Side-chain swaps in a nanobody against a Reyranella soli zinc-ribbon protein

The target was a transposase zinc-ribbon domain-containing protein from Reyranella soli, possibly a single domain of it.

Target sequence: MEQELNRRTREALAMFADEVSAHRYLERVLWPDGVRCPRCRSGSRVRKLNGASTRAGTYKCYGCRKMFSLLHGTVMSSSHVPAHKWLQAIYLTDGGTRPMRPYHLHRILDVSFKTASSMMRRICEE

Starting nanobody: EVQLQASGGGLVQPGGSLRLSCAASGITYSIAATSWYRQAPGKQREVVATIISLIGIRYQDSVEGRFTISRDMAKNTVYLQMNSLKPEDTAVYFCNAKGILDLDNQYWGQGTQVTVSS

A model of the two together, with the target as the first chain:
């Protein structure tokens, strides 16, 4: 394996190690000043929902009494692949000196070849 | 390192349009997201639109449908097309970029004034 690919793979796996890390990363990118309700823009009446029956990245505004999602409107909201693996794929596909191949990606991410190919098609179409 | 240059502000009548530009120089493939912020007098700075490469685009509800964020990869420039401008859009607009491996590694452009007369 190329030394550059190995280094980038270690970086991706460390930075986006799990769903908690991925969601915190996305929160910081999407809500740099803290989470706010998209309807009333309140920050103080918003809570993250952590229950076992609640999808990760779900929030409730107690001012509006509406729920909203961190992942809404992204490729991740309609995908069975966890967000941290999407972020790993994006990093590995977008920044290297060589084209990423589905064969390498599926092994790095531990997803099926079909899944890796589908992810790469969506990344390349963007 | 990345340097950002924001431009395109000005004075416009209500209902008018402006296009803001945020030109980046340096190594831009290391950027996770580019955002437009605005700050009106006496108010806190707020994010207006964010483009995250390959992940998506997010808008503040008050501008969705009126503002469009886009990126020209060849020019390393992110645009904010502002249509149907209202007096409440009056603010200094800033662009911001965040590094992909370290979101505390941030770059800011100079502000550009947008004024919508009423």
């Amino acid at each position: 394996m190329e030394q550059e690919l190995n280094r980038r793979t270690r970086e991706a796996l460390a930075m986006f190690a799990d769903e908690v890390s991925a969601h915190r990363y996305l929160e910081r990118v999407l809500w740099p000043d803290g989470v706010r309700c998209p309807r009333c823009r309140s920050g103080s009446r918003v809570r993250k929902l952590n229950g076992a029956s609640t999808r990760a990245g779900t929030y409730k505004c107690y001012g509006c009494r509406k729920m909203f999602s961190l992942l809404h409107g992204t490729v991740m909201s309609s995908s069975h692949v966890p967000a941290h693996k999407w972020l790993q794929a994006i990093y590995l596909t977008d920044g290297g000196t060589r084209p990423m191949r589905p064969y390498h990606l599926h092994r790095i991410l531990d997803v099926s070849f079909k899944t890796a190919s589908s992810m790469m098609r969506r990344i390349c179409e963007e | 390192e990345v340097q950002l240059q924001a431009s395109g502000g000005g004075l416009v009548q209500p209902g008018g349009s402006l296009r803001l530009s945020c030109a980046a120089s340096g190594i831009t493939y290391s950027i996770a997201a580019t955002s437009w912020y605005r700050q009106a007098p006496g108010k806190q700075r707020e994010v207006v639109a964010t483009i995250i490469s390959l992940i998506g685009i997010r808008y503040q509800d008050s501008v969705e449908g009126r503002f469009t964020i886009s990126r020209d990869m060849a020019k390393n420039t992110v645009y904010l097309q502002m249509n149907s401008l209202k007096p409440e859009d009056t603010a200094v607009y800033f662009c911001n970029a965040k590094g992909i491996l370290d979101l505390d590694n941030q770059y800011w452009g100079q502000g550009t004034q947008v004024t919508v007369s009423s």

The site combined a largely hydrophobic helical surface, including target Y25, V29, L30, I90 and Y91, with loops around P32, R41 and T74. All structures and binding outcomes were computed, not measured. Numbering is sequential along each chain, not by an antibody scheme. Each round altered the nanobody's parent sequence, the best design up to that point.

Round 1 made D104Y in CDR3, where the aspartate formed a salt bridge with target R28. The model indicated a weaker interface. No reliable pose emerged, but tyrosine cannot supply a negative charge, and losing the pairing with R28 was a plausible cause.

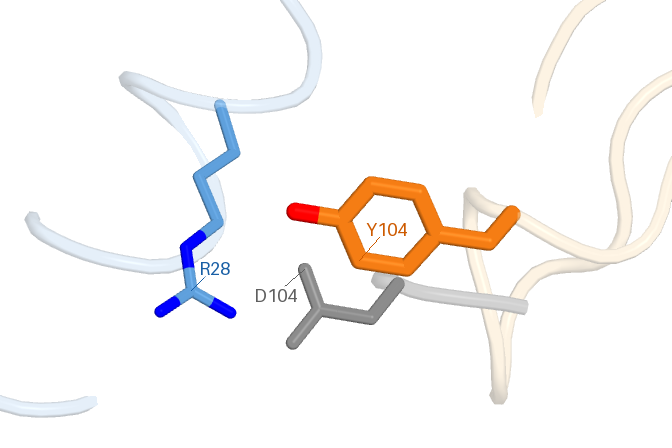
D104Y beside target R28, with the old side chain in gray, the new one in orange and target residues in blue. The close-ups each come from a single predicted structure, whose polar contacts are dashed; a bond that most other predictions lack is treated as absent in the text.

Round 2 tested I100R in CDR3. The isoleucine lay against target Y91, and its backbone hydrogen-bonded to Y25. Predicted binding was essentially unchanged. Arginine kept the Y91 contact and formed a salt bridge with target D94 but lost the Y25 bond, perhaps an even trade.

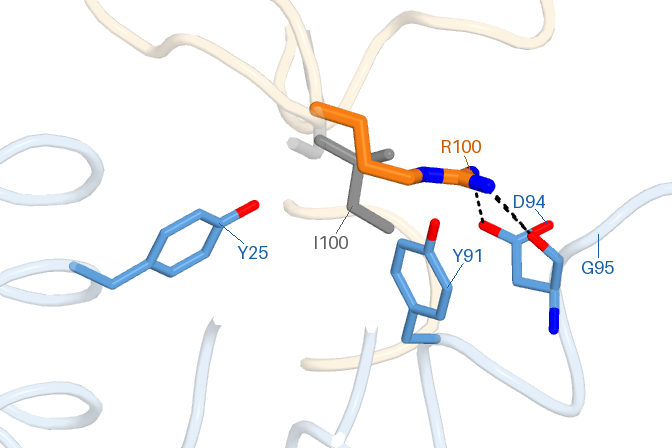
I100R with target Y25, Y91 and D94.

Round 3 introduced I55V in CDR2, where isoleucine rested on target T74, L87 and I90. With this swap, expected binding stayed level. The shorter valine reached only T74, suggesting that the other contacts were dispensable.

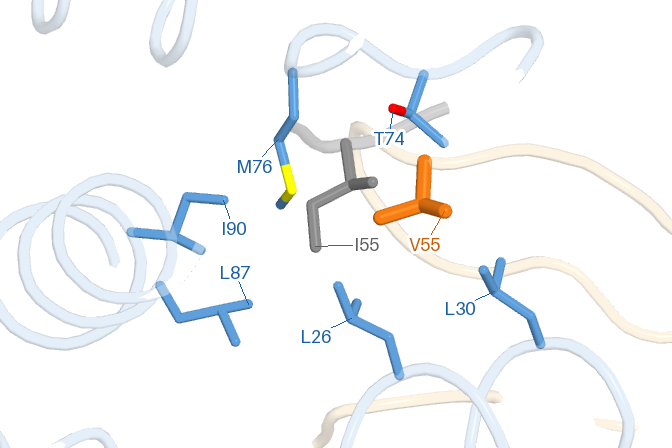
I55V with target T74, L87 and I90.

Round 4 replaced the same isoleucine through I55L. The modelled interface was about as strong as before. Leucine met target M76 and I90 and made a backbone hydrogen bond with V75, so this hydrophobic patch seemed to accept several aliphatic shapes.

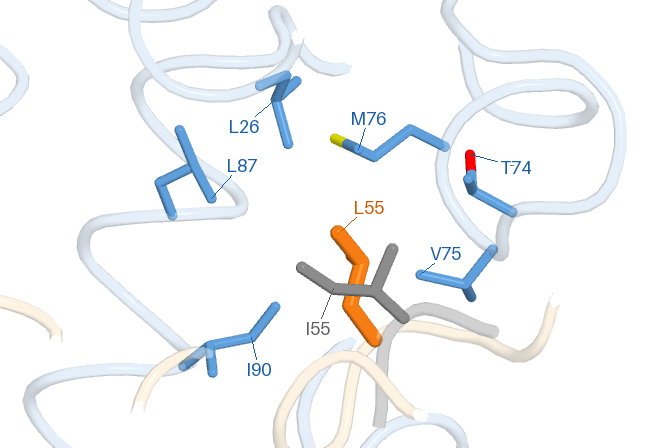
I55L with target V75, M76 and I90.

Round 5 combined I55Y/L101I/L103I. Besides the I55 contacts, this involved CDR3 L101, on target E11, M15 and Y91, and L103, on target Y25, R28 and V29. Computed binding decreased, and the variant could not be placed with confidence. A bulky ring or the altered branching might have fitted poorly, but no single swap could be blamed.

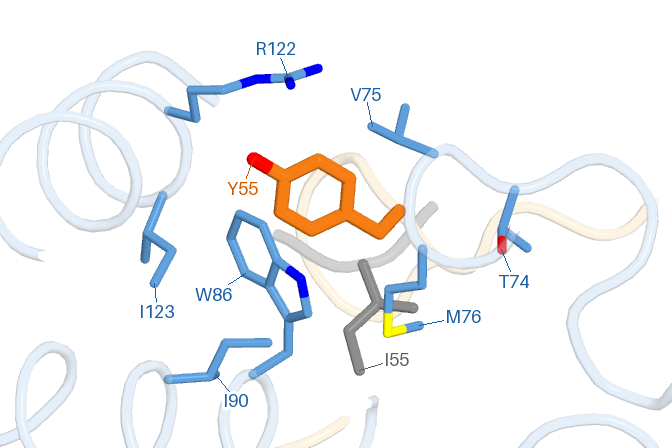
I55Y with target T74, W86 and I90.

Round 6 made A32I in CDR1, where alanine only grazed target Y25. Predicted binding went up, and this variant became the parent sequence. Isoleucine made only glancing contact with Y25 and I90, but the pose shifted, bringing nanobody L54 onto target W86 and R122, and I55 onto L26. The benefit may have come from this reseating.

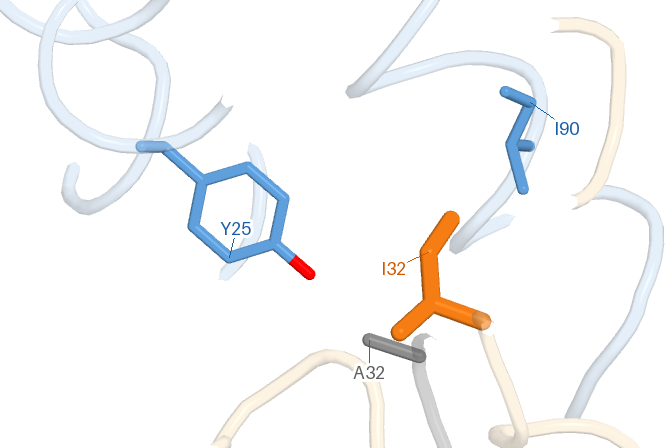
A32I with target Y25 and I90.

Round 7 combined Y29V/I100N/D104N. CDR1 Y29 had no lasting target contact, I100 lay on target F16, I90 and Y91 and bonded to Y25, and D104 paired with R28. The model reported a weakened interface and gave no trustworthy pose. Lost hydrophobic surface and lost charge could both have contributed, though the effects were inseparable.

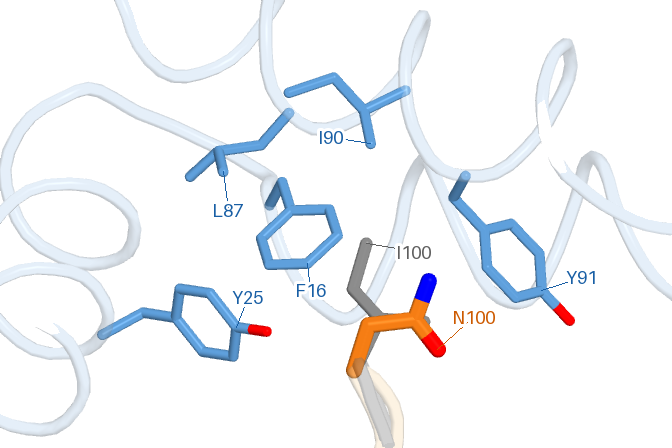
I100N, laid onto the earlier design's pose, with target F16, Y25, I90 and Y91.

Round 8 tested I57T at a CDR2 position without steady target contact. The computed change in binding was negligible. Threonine also stayed clear of the target, which probably explained the tolerance.

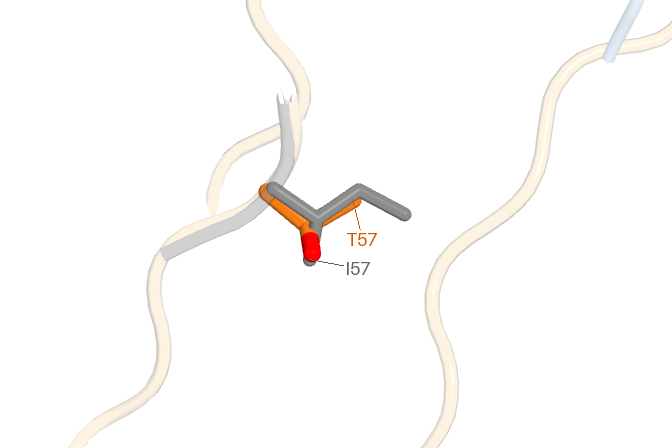
I57T, with no target residue close enough to be drawn.

Round 9 introduced L101F, where leucine sat against target M15 and Y91. Expected binding went down. Phenylalanine kept both contacts and added E11, but nanobody L54 left target W86 and R122, and I55 left L26. The larger ring may have undone the seating gained in round 6.

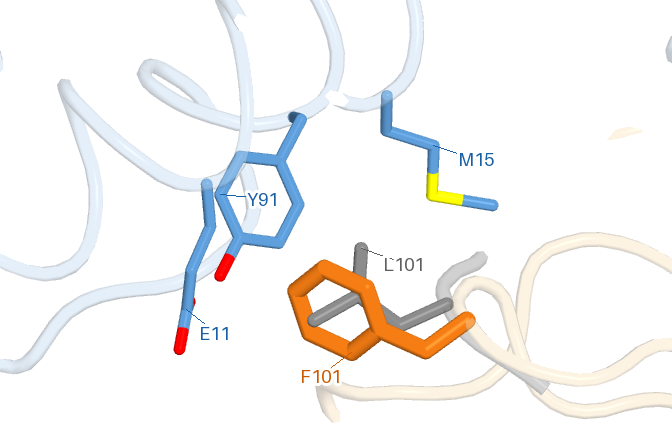
L101F with target E11, M15 and Y91.

Round 10 made Y29L, removing a tyrosine that did not consistently touch the target. The modelled interface weakened. Leucine found no steady partner either, while nanobody I55 lost target L26 and L30, and D61 lost a salt bridge with R41. Direct contacts did not explain the result; an effect on CDR1 shape was possible.

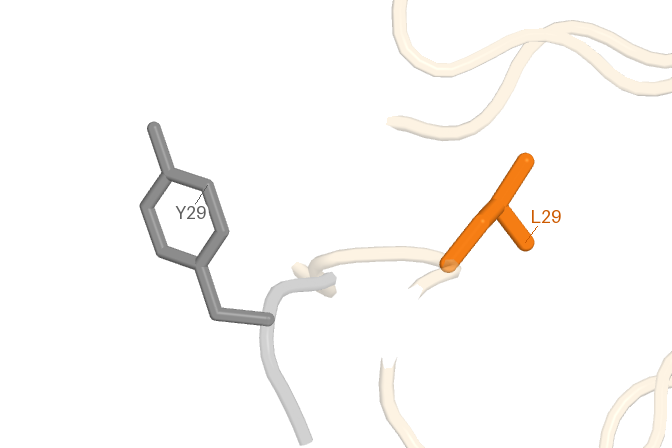
Y29L, with the old binder laid onto the new pose and no target residue close enough to be drawn.

Round 11 exchanged the same tyrosine through Y29H. No clear change in binding was predicted. Histidine just brushed target G95. Set against leucine, this hinted that a flat, polar ring suited the position.

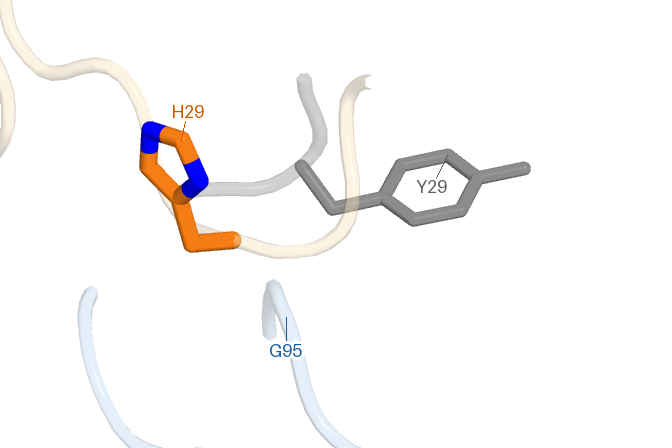
Y29H with target G95.

Round 12 combined L54R/I100R/L103P. CDR2 L54 contacted target V75, W86, I90, R122, I123 and E126; I100 lay on F16, I90 and Y91 and bonded to Y25; and L103 covered Y25, R28 and V29. Predicted binding rose sharply, and all three swaps entered the parent sequence. In a shifted pose, R54 touched only target I123, R100 kept the Y25 bond and paired with D94, and P103 retained the leucine's partners. Nanobody I32 settled onto Y25, and E46 regained a salt bridge with target R41. Proline may have stiffened CDR3, but no swap could be credited individually, and I100R alone had been neutral in an earlier parent.

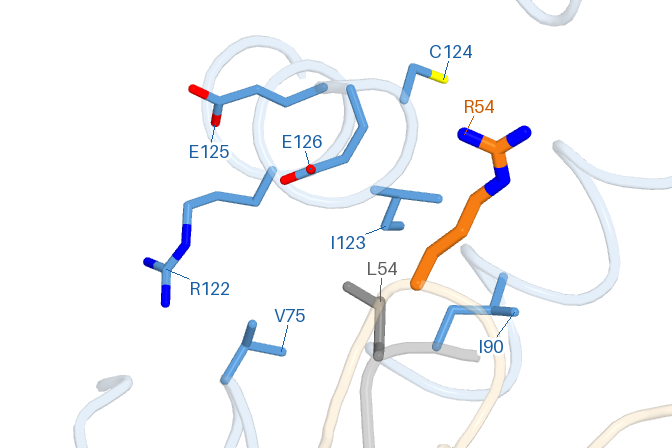
L54R with target V75, I90, R122 and I123.

Round 13 tested I55P. The isoleucine now rested on target V75 and I90, with a backbone hydrogen bond to V75. The model indicated a weaker interface. Proline kept that bond and contacted W86, R122 and I123, but nanobody I57 and R58 lost hydrogen bonds to the backbone of target G73 and S69, respectively. Unlike valine or leucine, its ring constrains the backbone and may have distorted CDR2.

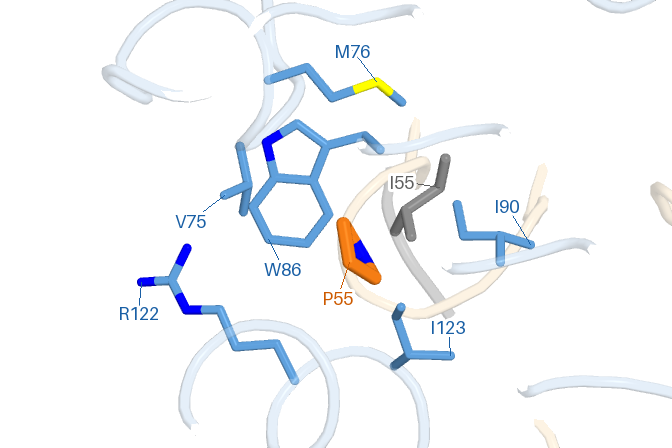
I55P with target V75, W86, R122 and I123.

Round 14 introduced G56A in CDR2, where glycine lightly touched target G73 and T74. Computed binding showed little change. Alanine met L30 and T74, and a shift in pose brought nanobody V47 to target P32 and D33, at the expense of the E46 salt bridge and the I57 backbone bond. Gains and losses apparently cancelled, and glycine was retained.

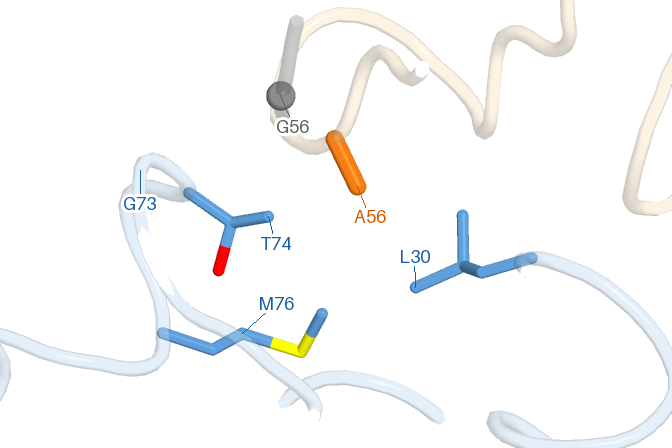
G56A with target L30, G73 and T74.

Round 15 made R100A, where arginine paired with target D94 and bonded through its backbone to Y25. Expected binding fell. Alanine only skimmed M15, F16 and Y25, and the pose moved, separating nanobody I32 from Y25 and E46 from R41. Since isoleucine had earlier served about as well as arginine, lost bulk may have mattered as much as lost charge.

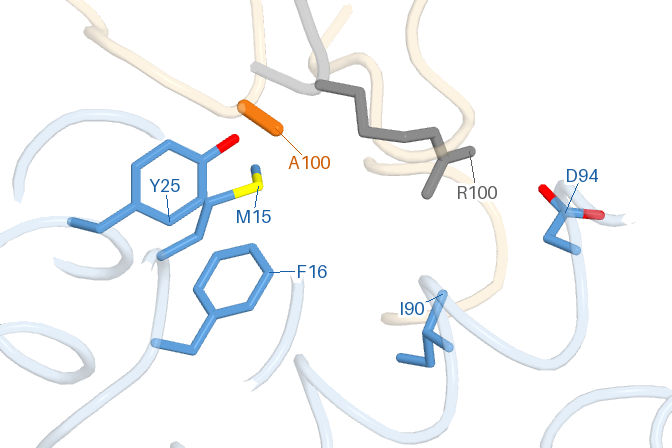
R100A with target M15, F16, Y25 and D94.

Round 16 tested R54S, replacing an arginine that leaned on target I123. The modelled interface strengthened, and the swap was kept. Serine preserved that contact and hydrogen-bonded to the backbone of R122 and I123, while nanobody I55 reached target W86. A small hydroxyl side chain probably suited this helix end better than a long, positive one beside R122.

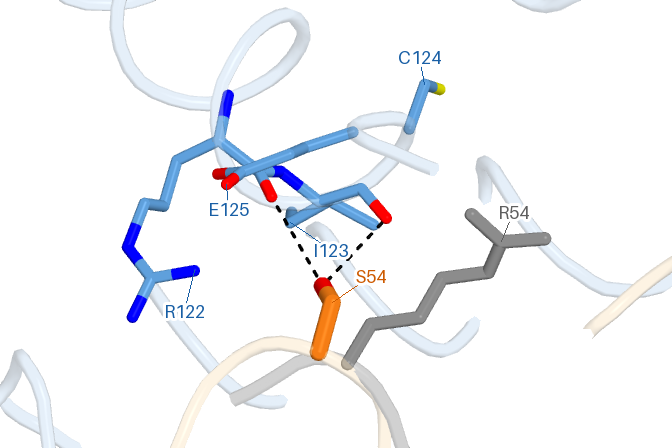
R54S with target R122, I123 and C124.

The best design overall carried A32I/L54S/I100R/L103P relative to the start. It was predicted to bind far better than the starting nanobody, with a confidently modelled interface.

Final nanobody: EVQLQASGGGLVQPGGSLRLSCAASGITYSIIATSWYRQAPGKQREVVATIISSIGIRYQDSVEGRFTISRDMAKNTVYLQMNSLKPEDTAVYFCNAKGRLDPDNQYWGQGTQVTVSS

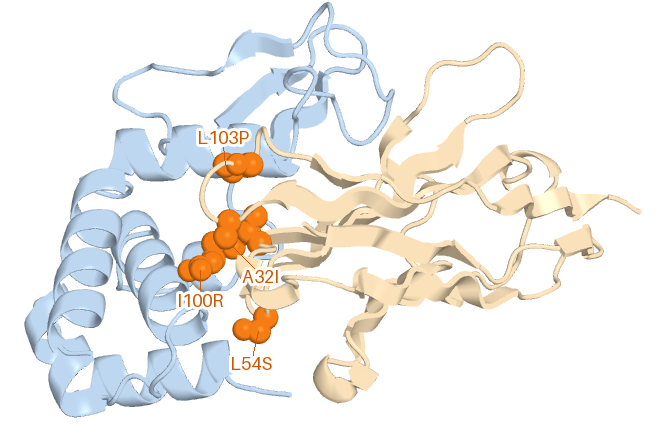
The final complex, with the target in pale blue, the binder in pale orange and side chains that differ from the start as orange spheres.

Overall, the predictions favored a CDR2 that combined hydrophobic packing with hydrogen bonds to the target's backbone. Nanobody position 54 suited serine, bonding to target R122 and I123, and position 55 an aliphatic side chain near V75, W86 and I90. Nanobody I57 and R58 bonded along the target stretch from S69 to G73, and framework E46 and D61 offered negative charges to target R41, R39 and K66.

In CDR1 and CDR3, the predictions favored isoleucine at 32 against target Y25, a long side chain at 100, leucine at 101 on Y91, and aspartate at 104 opposite R28. Proline at 103 fitted over target Y25 and V29, although it was never tested alone. Tyrosine or histidine was preferred at 29 despite making little contact. The substitutions to avoid, by the same predictions, were leucine at 29, proline at 55, alanine at 100, phenylalanine at 101 and tyrosine at 104.